The binder covered a patch of strands and adjoining loops on the ATP-dependent DNA helicase PcrA from Bacillota, where hydrophobic side chains lay beside acidic ones. The target sequence used here may represent a single domain of the protein.

Target sequence: MTTGFSGTVARPTHPKTAVSAAAKPAAGKPMLQLSAGDQVNHKTFGDGMVISVTPMGGDALIEVAFEQVGTKKLMLKTAGVHMTKK

Starting nanobody (VHH): QVQLVESGGGLVQAGGSLRLSCAASERSSGILVMGWFRQAPGKEREFVAAIRFTGKRTDYADSVKGRFTISRDNNKNTISLQMNSLKPEDTAVYYCAAKNSLDGSRSAEEYAHWGQGTQVTVSS

Co-folded model of the target and the binder:
């Protein structure tokens, strides 16, 4: 009798920054403050609900369930430029 | 712990209307779909309607389409089912349900949270 865990939670051990070197000069905007259960809008993906927020050394990995395109894992600094909290 | 509480059931004559409500006991992160199922005596529980967390996307069983309207109050974790043009075959216990996935909206096995049910009886 073997019980496996499916959907193993990815646990980051090191911060990873998915920021392009050609990004906008000095992103001056404060990072969005998101919690699980918050609704958001993304310019490309549309309306979504935040499933989780995992802090990562000055950034955060967020998991967002978008109504139109499904669940995406995004880095908050990069994705937040295209998102608003509803 | 999410709890779902239905209200609005009762006895109505055929052709009449009822409005059911379902309130979640607290805001629950990860609930993406809420909806209604019904079960008549001796039958399996069947899908009636569902609404996504945005309030903008709905799904209806063919047997109720055009007669029933599901809606959601974005700020109160409450959904409603407006039931018009009721028929005796609509008689059932109506259950509010909620799930954490957008996929497979009609399958009862995908719904993690259930209310106690409210009786709707439509007499001829």
């Amino acid at each position: 009798m073997t019980t496996g865990f499916s959907g193993t939670v990815a646990r980051p051990t090191h911060p990873k920054t998915a920021v392009s070197a050609a990004a906008k000069p000095a992103a001056g905007k404060p990072m969005l403050q998101l919690s699980a259960g918050d609704q958001v809008n993304h310019k490309t993906f549309g309306d979504g609900m935040v499933i989780s927020v995992t802090p990562m050394g000055g950034d955060a990995l967020i998991e967002v369930a978008f109504e139109q395109v499904g669940t995406k894992k995004l880095m908050l600094k990069t994705a937040g430029v295209h998102m608003t909290k509803k | 712990q999410v709890q779902l509480v239905e209200s609005g059931g009762g006895l109505v004559q055929a052709g009449g209307s009822l409005r059911l409500s379902c309130a979640a006991s607290e805001r629950s992160s990860g609930i993406l779909v809420m909806g209604w199922f019904r079960q008549a005596p001796g039958k399996e529980r069947e899908f009636v309607a569902a609404i996504r967390f945005t309030g903008k996307r709905t799904d209806y069983a063919d047997s109720v389409k055009g007669r029933f309207t599901i809606s959601r109050d974005n700020n109160k974790n409450t959904i409603s089912l407006q039931m018009n043009s009721l028929k005796p075959e609509d008689t059932a216990v109506y259950y509010c349900a909620a799930k954490n996935s957008l996929d497979g909206s009609r399958s009862a096995e995908e719904y993690a949270h259930w209310g106690q049910g409210t009786q709707v009886t439509v007499s001829s």

Every structure and binding outcome below was computed, and none was measured. Residues are numbered sequentially along each chain, not by an antibody scheme. A script chose the substitutions, all in the binder, and each variant was built from and compared with the baseline, meaning the best design up to that point.

## Variant 1: position 53

Phenylalanine 53 to tryptophan enlarged a CDR2 ring that rested against target Gln39, Gly48, Met49 and Glu67. The variant underperformed in silico and was dropped. It had no reliable bound pose, suggesting that the larger indole fitted this surface poorly despite being aromatic.

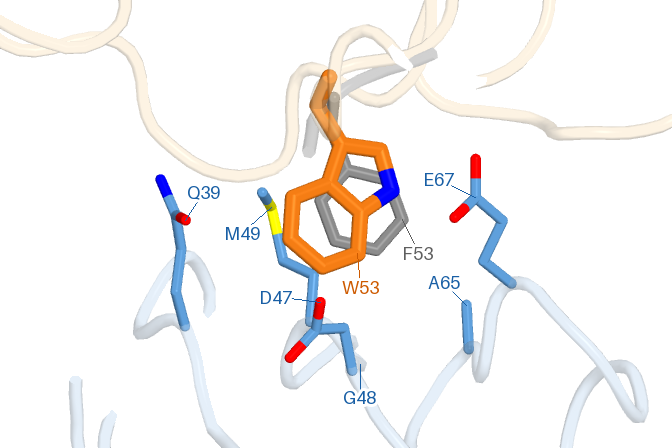
Phenylalanine 53 to tryptophan, with the old side chain in gray, the new one in orange, and target residues including Gln39, Met49 and Glu67 in blue. These views use one predicted model apiece and draw its polar contacts as dashes; only those that persist from model to model count as bonds in the text.

## Variant 2: position 54

Threonine 54 to serine removed a methyl group from a CDR2 residue that touched target Asp47 and Glu67 and hydrogen-bonded to the latter. Predicted affinity was much higher, and this became the baseline.

Ser54 kept the Asp47 contact and the hydrogen bond, and added a backbone hydrogen bond to Glu67. Binder Phe53 gained its own backbone bond to Glu67 and a contact with Asp47. Elsewhere, binder Arg27 formed a salt bridge with target Asp38, while binder Arg57 let go of target Glu67 and Gln68. Shedding the methyl probably let the loop settle closer without sacrificing the hydroxyl.

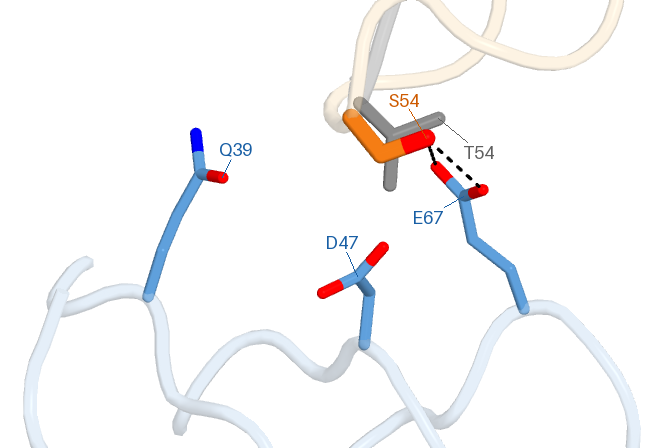
Threonine 54 to serine, beside target Gln39, Asp47 and Glu67.

## Variant 3: position 102

In CDR3, leucine 102 to proline replaced a side chain that only grazed target Ala65, Phe66 and Glu67. The result was a large predicted loss, so leucine stayed. The binder could not be placed with confidence, perhaps because proline's constrained backbone reshaped the loop.

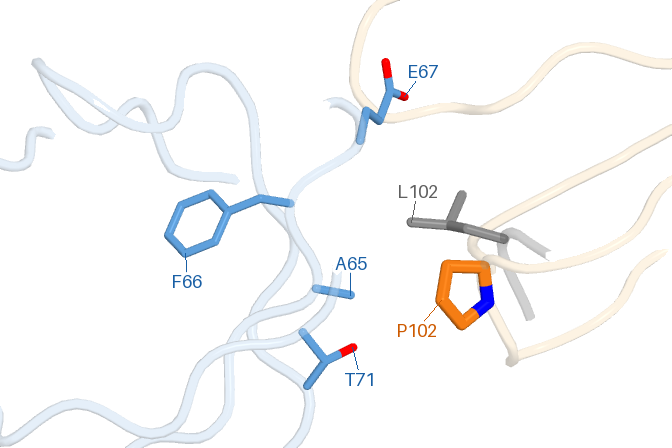
Leucine 102 to proline, laid onto the earlier pose near target Ala65, Phe66 and Glu67.

## Variant 4: position 53

Phenylalanine 53 to glutamine changed a residue that now lay across target Gln39, Asp47, Gly48, Met49 and Glu67, with backbone hydrogen bonds to Gln39 and Glu67. This variant was far inferior by the score and was discarded. No dependable pose emerged. A flexible, polar amide presumably could not replace the ring's broad nonpolar face.

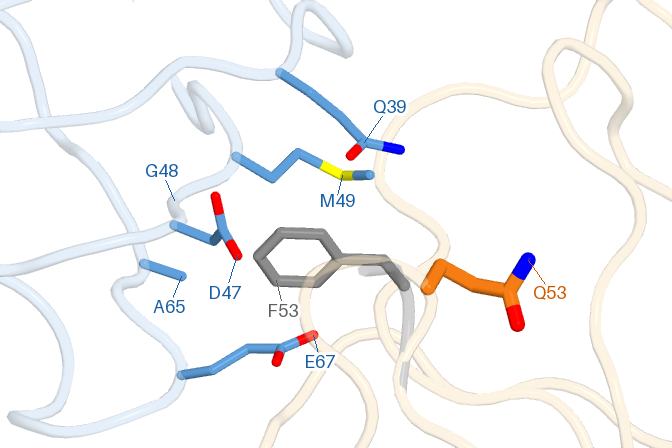
Phenylalanine 53 to glutamine, overlaid on the earlier pose with target Gln39, Gly48, Met49 and Glu67.

## Variant 5: position 30

Glycine 30 to leucine added a side chain in CDR1, where the binder had merely brushed target Met49 and Ile51. The variant outperformed the baseline in silico and replaced it.

Leu30 nestled against target Ala36, Met49 and Ile51, and binder Arg57 regained contact with target Glu67. Binder Arg27 lost its salt bridge to target Asp38, and binder Ser29 its contact with Ala36. Covering the hydrophobic patch apparently outweighed those losses.

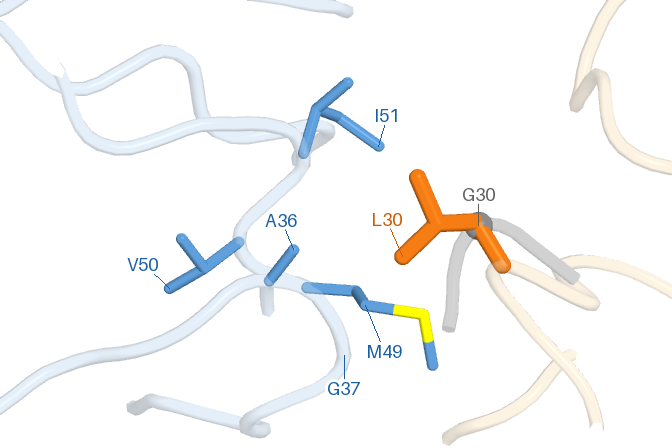
Glycine 30 to leucine, with target Ala36, Met49 and Ile51.

## Variant 6: position 102

Leucine 102 to histidine altered a CDR3 residue that by now sat against target Ala65 and Glu67. Predicted affinity was much lower, and the baseline stood. His102 touched target Gly70 instead of either former partner. The flat, polar imidazole seemed less suited than leucine to the surface around the alanine's methyl group.

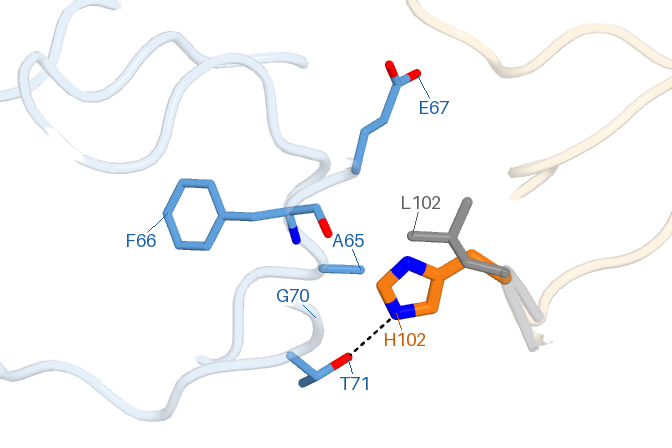
Leucine 102 to histidine, near target Ala65, Glu67 and Gly70.

## Variant 7: positions 30 and 53

Leucine 30 to isoleucine came with phenylalanine 53 to leucine. The first residue had covered target Ala36, Met49 and Ile51, and the second the surface around target Gly48. The pair underperformed badly in silico and was rejected. Both positions remained hydrophobic, yet no convincing pose was found. Shape may therefore have mattered, though neither substitution could be blamed individually.

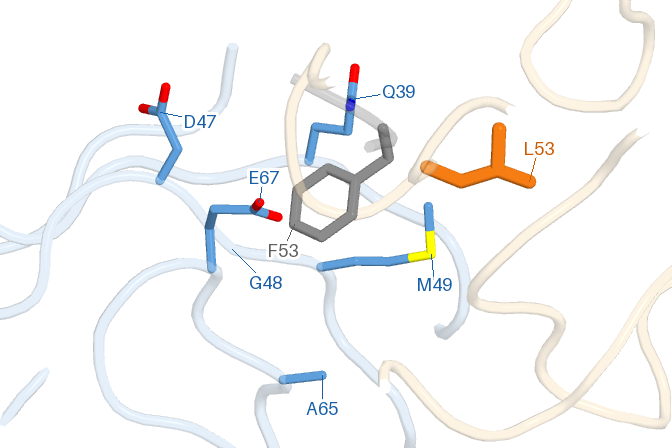
Phenylalanine 53 to leucine, with target Gln39, Gly48, Met49 and Glu67.

## Variant 8: position 32

Leucine 32 to serine shortened a CDR1 side chain that leaned on target Met49 and Ala65. The substitution was predicted to be very harmful and was not kept. The binder's placement became uncertain, probably because a small hydroxyl side chain could not cover these two nonpolar residues.

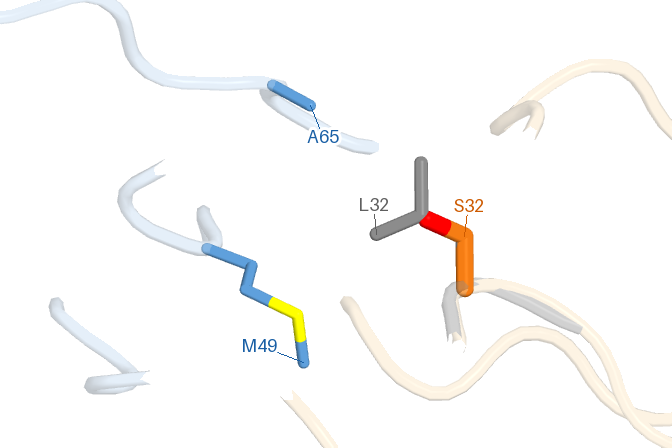
Leucine 32 to serine, laid onto the earlier pose beside target Met49 and Ala65.

## Variant 9: positions 53 and 57

Phenylalanine 53 to asparagine and arginine 57 to glutamine put two amides into CDR2. The ring had spanned the surface between target Met49 and Glu67, while the arginine had touched target Gln68 and formed a salt bridge with Glu67. A large predicted loss followed, leaving the baseline unchanged. No trustworthy pose remained, and the missing ring, the missing charge or both could have been responsible.

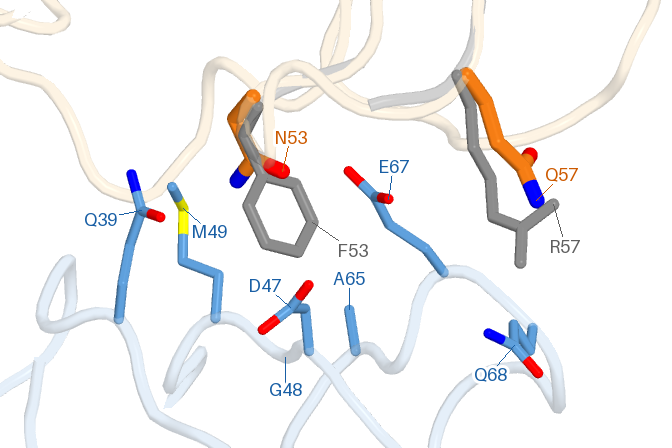
Phenylalanine 53 to asparagine and arginine 57 to glutamine, overlaid on the earlier pose with target Met49, Glu67 and Gln68.

## Variant 10: positions 52 and 53

Arginine 52 to serine was combined with phenylalanine 53 to tryptophan. In CDR2, the arginine had lain against target Glu67 and hydrogen-bonded to its backbone, next to the ring's footprint. By the score, the combination was far inferior, and it was set aside. Its binding geometry was unresolved. Tryptophan had already been unfavorable in an earlier background, and removing a positive charge near Glu67 may have added to the cost.

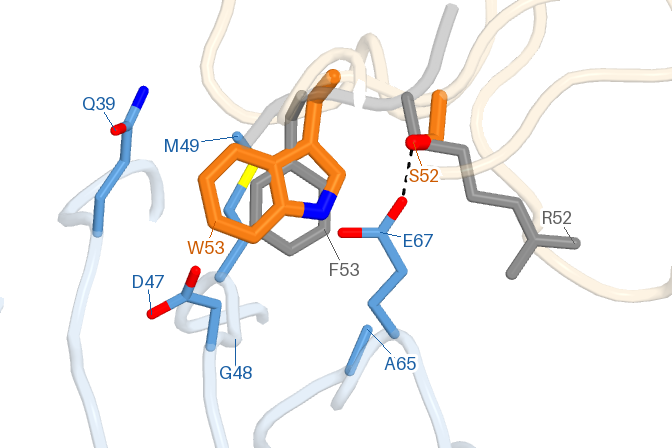
Arginine 52 to serine and phenylalanine 53 to tryptophan, near target Gln39, Met49 and Glu67.

## Variant 11: position 112

Alanine 112 to aspartate introduced a negative charge at a CDR3 position with no consistent target contact. It was predicted to be harmless but offered no clear gain, so alanine was retained. Asp112 made no lasting contact either, which likely explained the indifference.

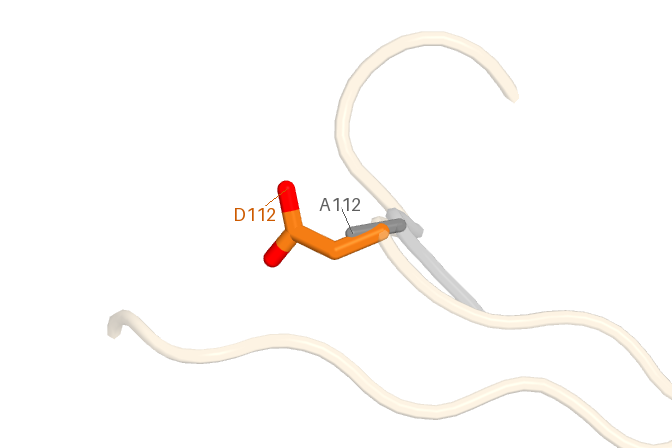
Alanine 112 to aspartate, with no target residue close enough to be drawn.

## Variant 12: position 52

Arginine 52 to isoleucine replaced the side chain that lay along target Glu67 and bonded to its backbone. Predicted affinity was far lower, and the variant was abandoned.

Ile52 still touched Glu67, but without the hydrogen bond. Binder Phe53 also lost its backbone bond to that glutamate, and binder Arg57 lost both its contact and its salt bridge there. A branched, uncharged side chain apparently unsettled the wider polar network around this acidic residue.

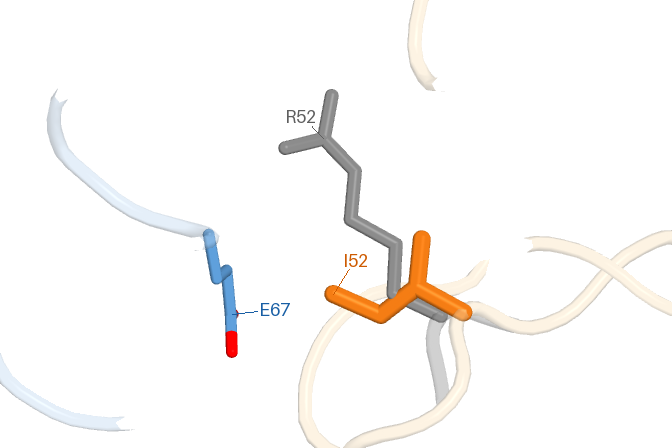
Arginine 52 to isoleucine, beside target Glu67.

## Variant 13: positions 31 and 53

Isoleucine 31 to glutamate accompanied phenylalanine 53 to valine. The CDR1 isoleucine had only skimmed target Met49, whereas the ring had pressed against it and its neighbors. Together they were predicted to be very harmful, and neither was kept. The complex could not be modelled reliably. Valine's short reach was a plausible cause, but so was a new charge near the methionine.

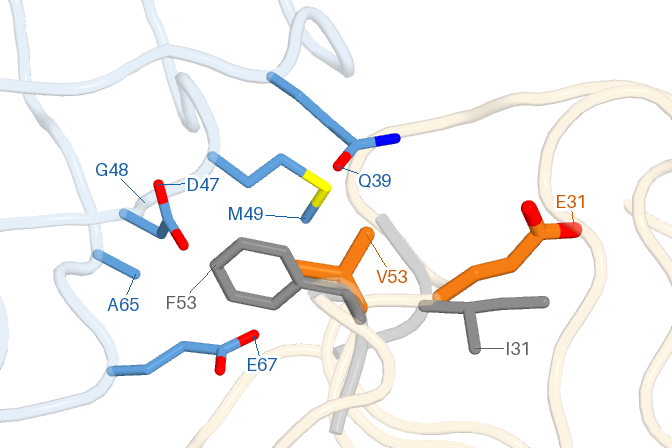
Isoleucine 31 to glutamate and phenylalanine 53 to valine, with target Gln39, Met49 and Glu67.

## Variant 14: positions 53 and 57

Phenylalanine 53 to valine was next paired with arginine 57 to leucine, changing the ring over target Gly48 and a salt-bridge partner of target Glu67. This variant underperformed heavily in silico and went no further.

Val53 kept contact with target Gln39 and Met49 and the backbone bond to Glu67, but no longer rested against Asp47, Gly48 or Glu67. Leu57 touched target Glu67 and Gln68 without a salt bridge. Reduced coverage and lost charge pairing may both have contributed.

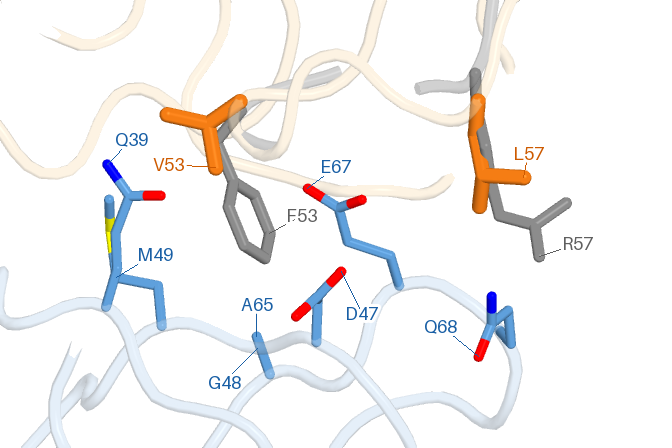
Phenylalanine 53 to valine and arginine 57 to leucine, near target Gln39, Met49, Glu67 and Gln68.

## Variant 15: position 54

Serine 54 to lysine lengthened the CDR2 residue that touched target Asp47 and hydrogen-bonded to target Glu67. The predicted loss was large, so serine stayed. No well-defined pose was obtained. Although a positive charge might seem suited to two acidic neighbors, the position probably had too little room, consistent with the preference for serine over threonine.

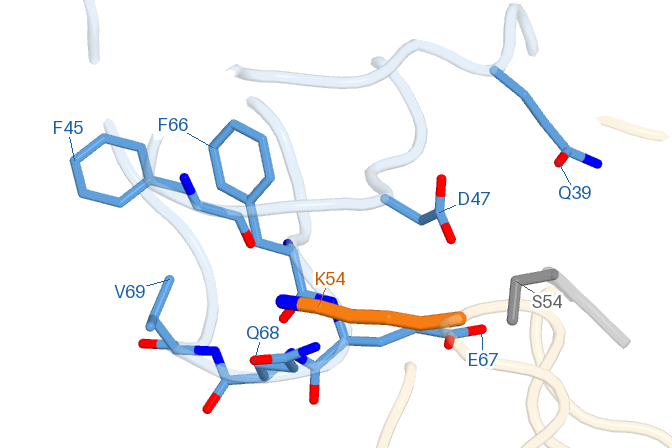
Serine 54 to lysine, laid onto the earlier pose among target Phe45, Asp47, Glu67 and Gln68.

## Variant 16: positions 32 and 53

Leucine 32 to phenylalanine and phenylalanine 53 to leucine swapped two side chains that shared target Met49, the leucine also touching target Ala65. The swap proved far inferior by the score and was not adopted. It left no credible pose to interpret, but suggested that a ring in CDR1 could not stand in for the one in CDR2.

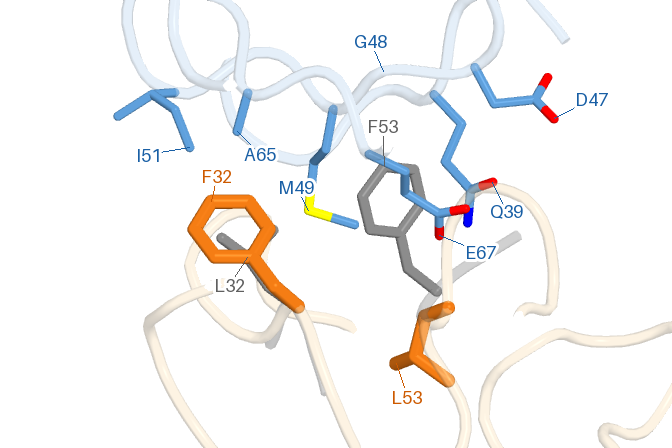
Leucine 32 to phenylalanine and phenylalanine 53 to leucine, overlaid on the earlier pose with target Met49, Ile51, Ala65 and Glu67.

## Variant 17: positions 52 and 103

Arginine 52 to lysine was made together with aspartate 103 to serine. The arginine had touched target Glu67 and bonded to its backbone, while the CDR3 aspartate had no stable target partner. The pair gave a predicted gain and became the baseline.

Lys52 stayed against Glu67 without that hydrogen bond, and Ser103 made no persistent contact, so the contacts did not explain the gain. Lysine preserved the positive charge, and removing the aspartate may have eased repulsion from the acidic site, but neither substitution was tested alone.

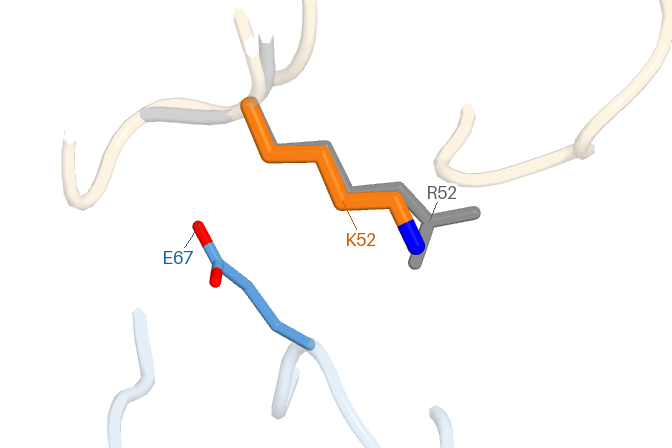
Arginine 52 to lysine, beside target Glu67.

## The final design and the target's preferences

Variant 17 was the best design overall, with much higher predicted affinity than the start. It carried glycine 30 to leucine, arginine 52 to lysine, threonine 54 to serine and aspartate 103 to serine.

Final sequence: QVQLVESGGGLVQAGGSLRLSCAASERSSLILVMGWFRQAPGKEREFVAAIKFSGKRTDYADSVKGRFTISRDNNKNTISLQMNSLKPEDTAVYYCAAKNSLSGSRSAEEYAHWGQGTQVTVSS

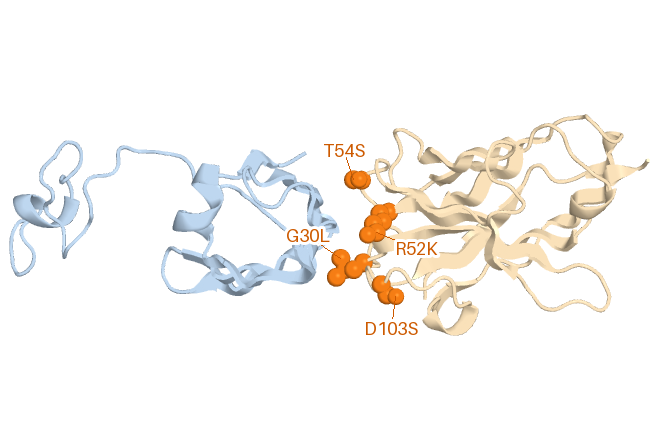
The whole final complex, with the target in pale blue, the binder in pale orange and the side chains that differ from the start as orange spheres.

The predictions favored a CDR2 fitted closely around target Glu67. Binder Phe53 covered target Gln39, Asp47, Gly48, Met49 and Glu67, and every variant that replaced it fared worse, although only tryptophan and glutamine were tried alone. Binder position 54 did best with a small hydrogen-bonding serine. Basic binder residues surrounded this pair, with Lys52 against Glu67 and salt bridges from Arg57 to Glu67 and from Lys56 to Asp47. Support for those bridges was weaker, since Arg57 was never changed alone, and Lys56, which also lay near the like charge of target Lys86, was never varied.

On the neighboring nonpolar surface, the predictions favored binder leucines: Leu30 against target Ala36 and Ile51, Leu32 against Met49 and Ala65, and Leu102 against Ala65 and Glu67. They argued against serine at binder position 32, proline or histidine at 102, an uncharged residue at 52, extra bulk at 54, and giving up the phenylalanine at 53.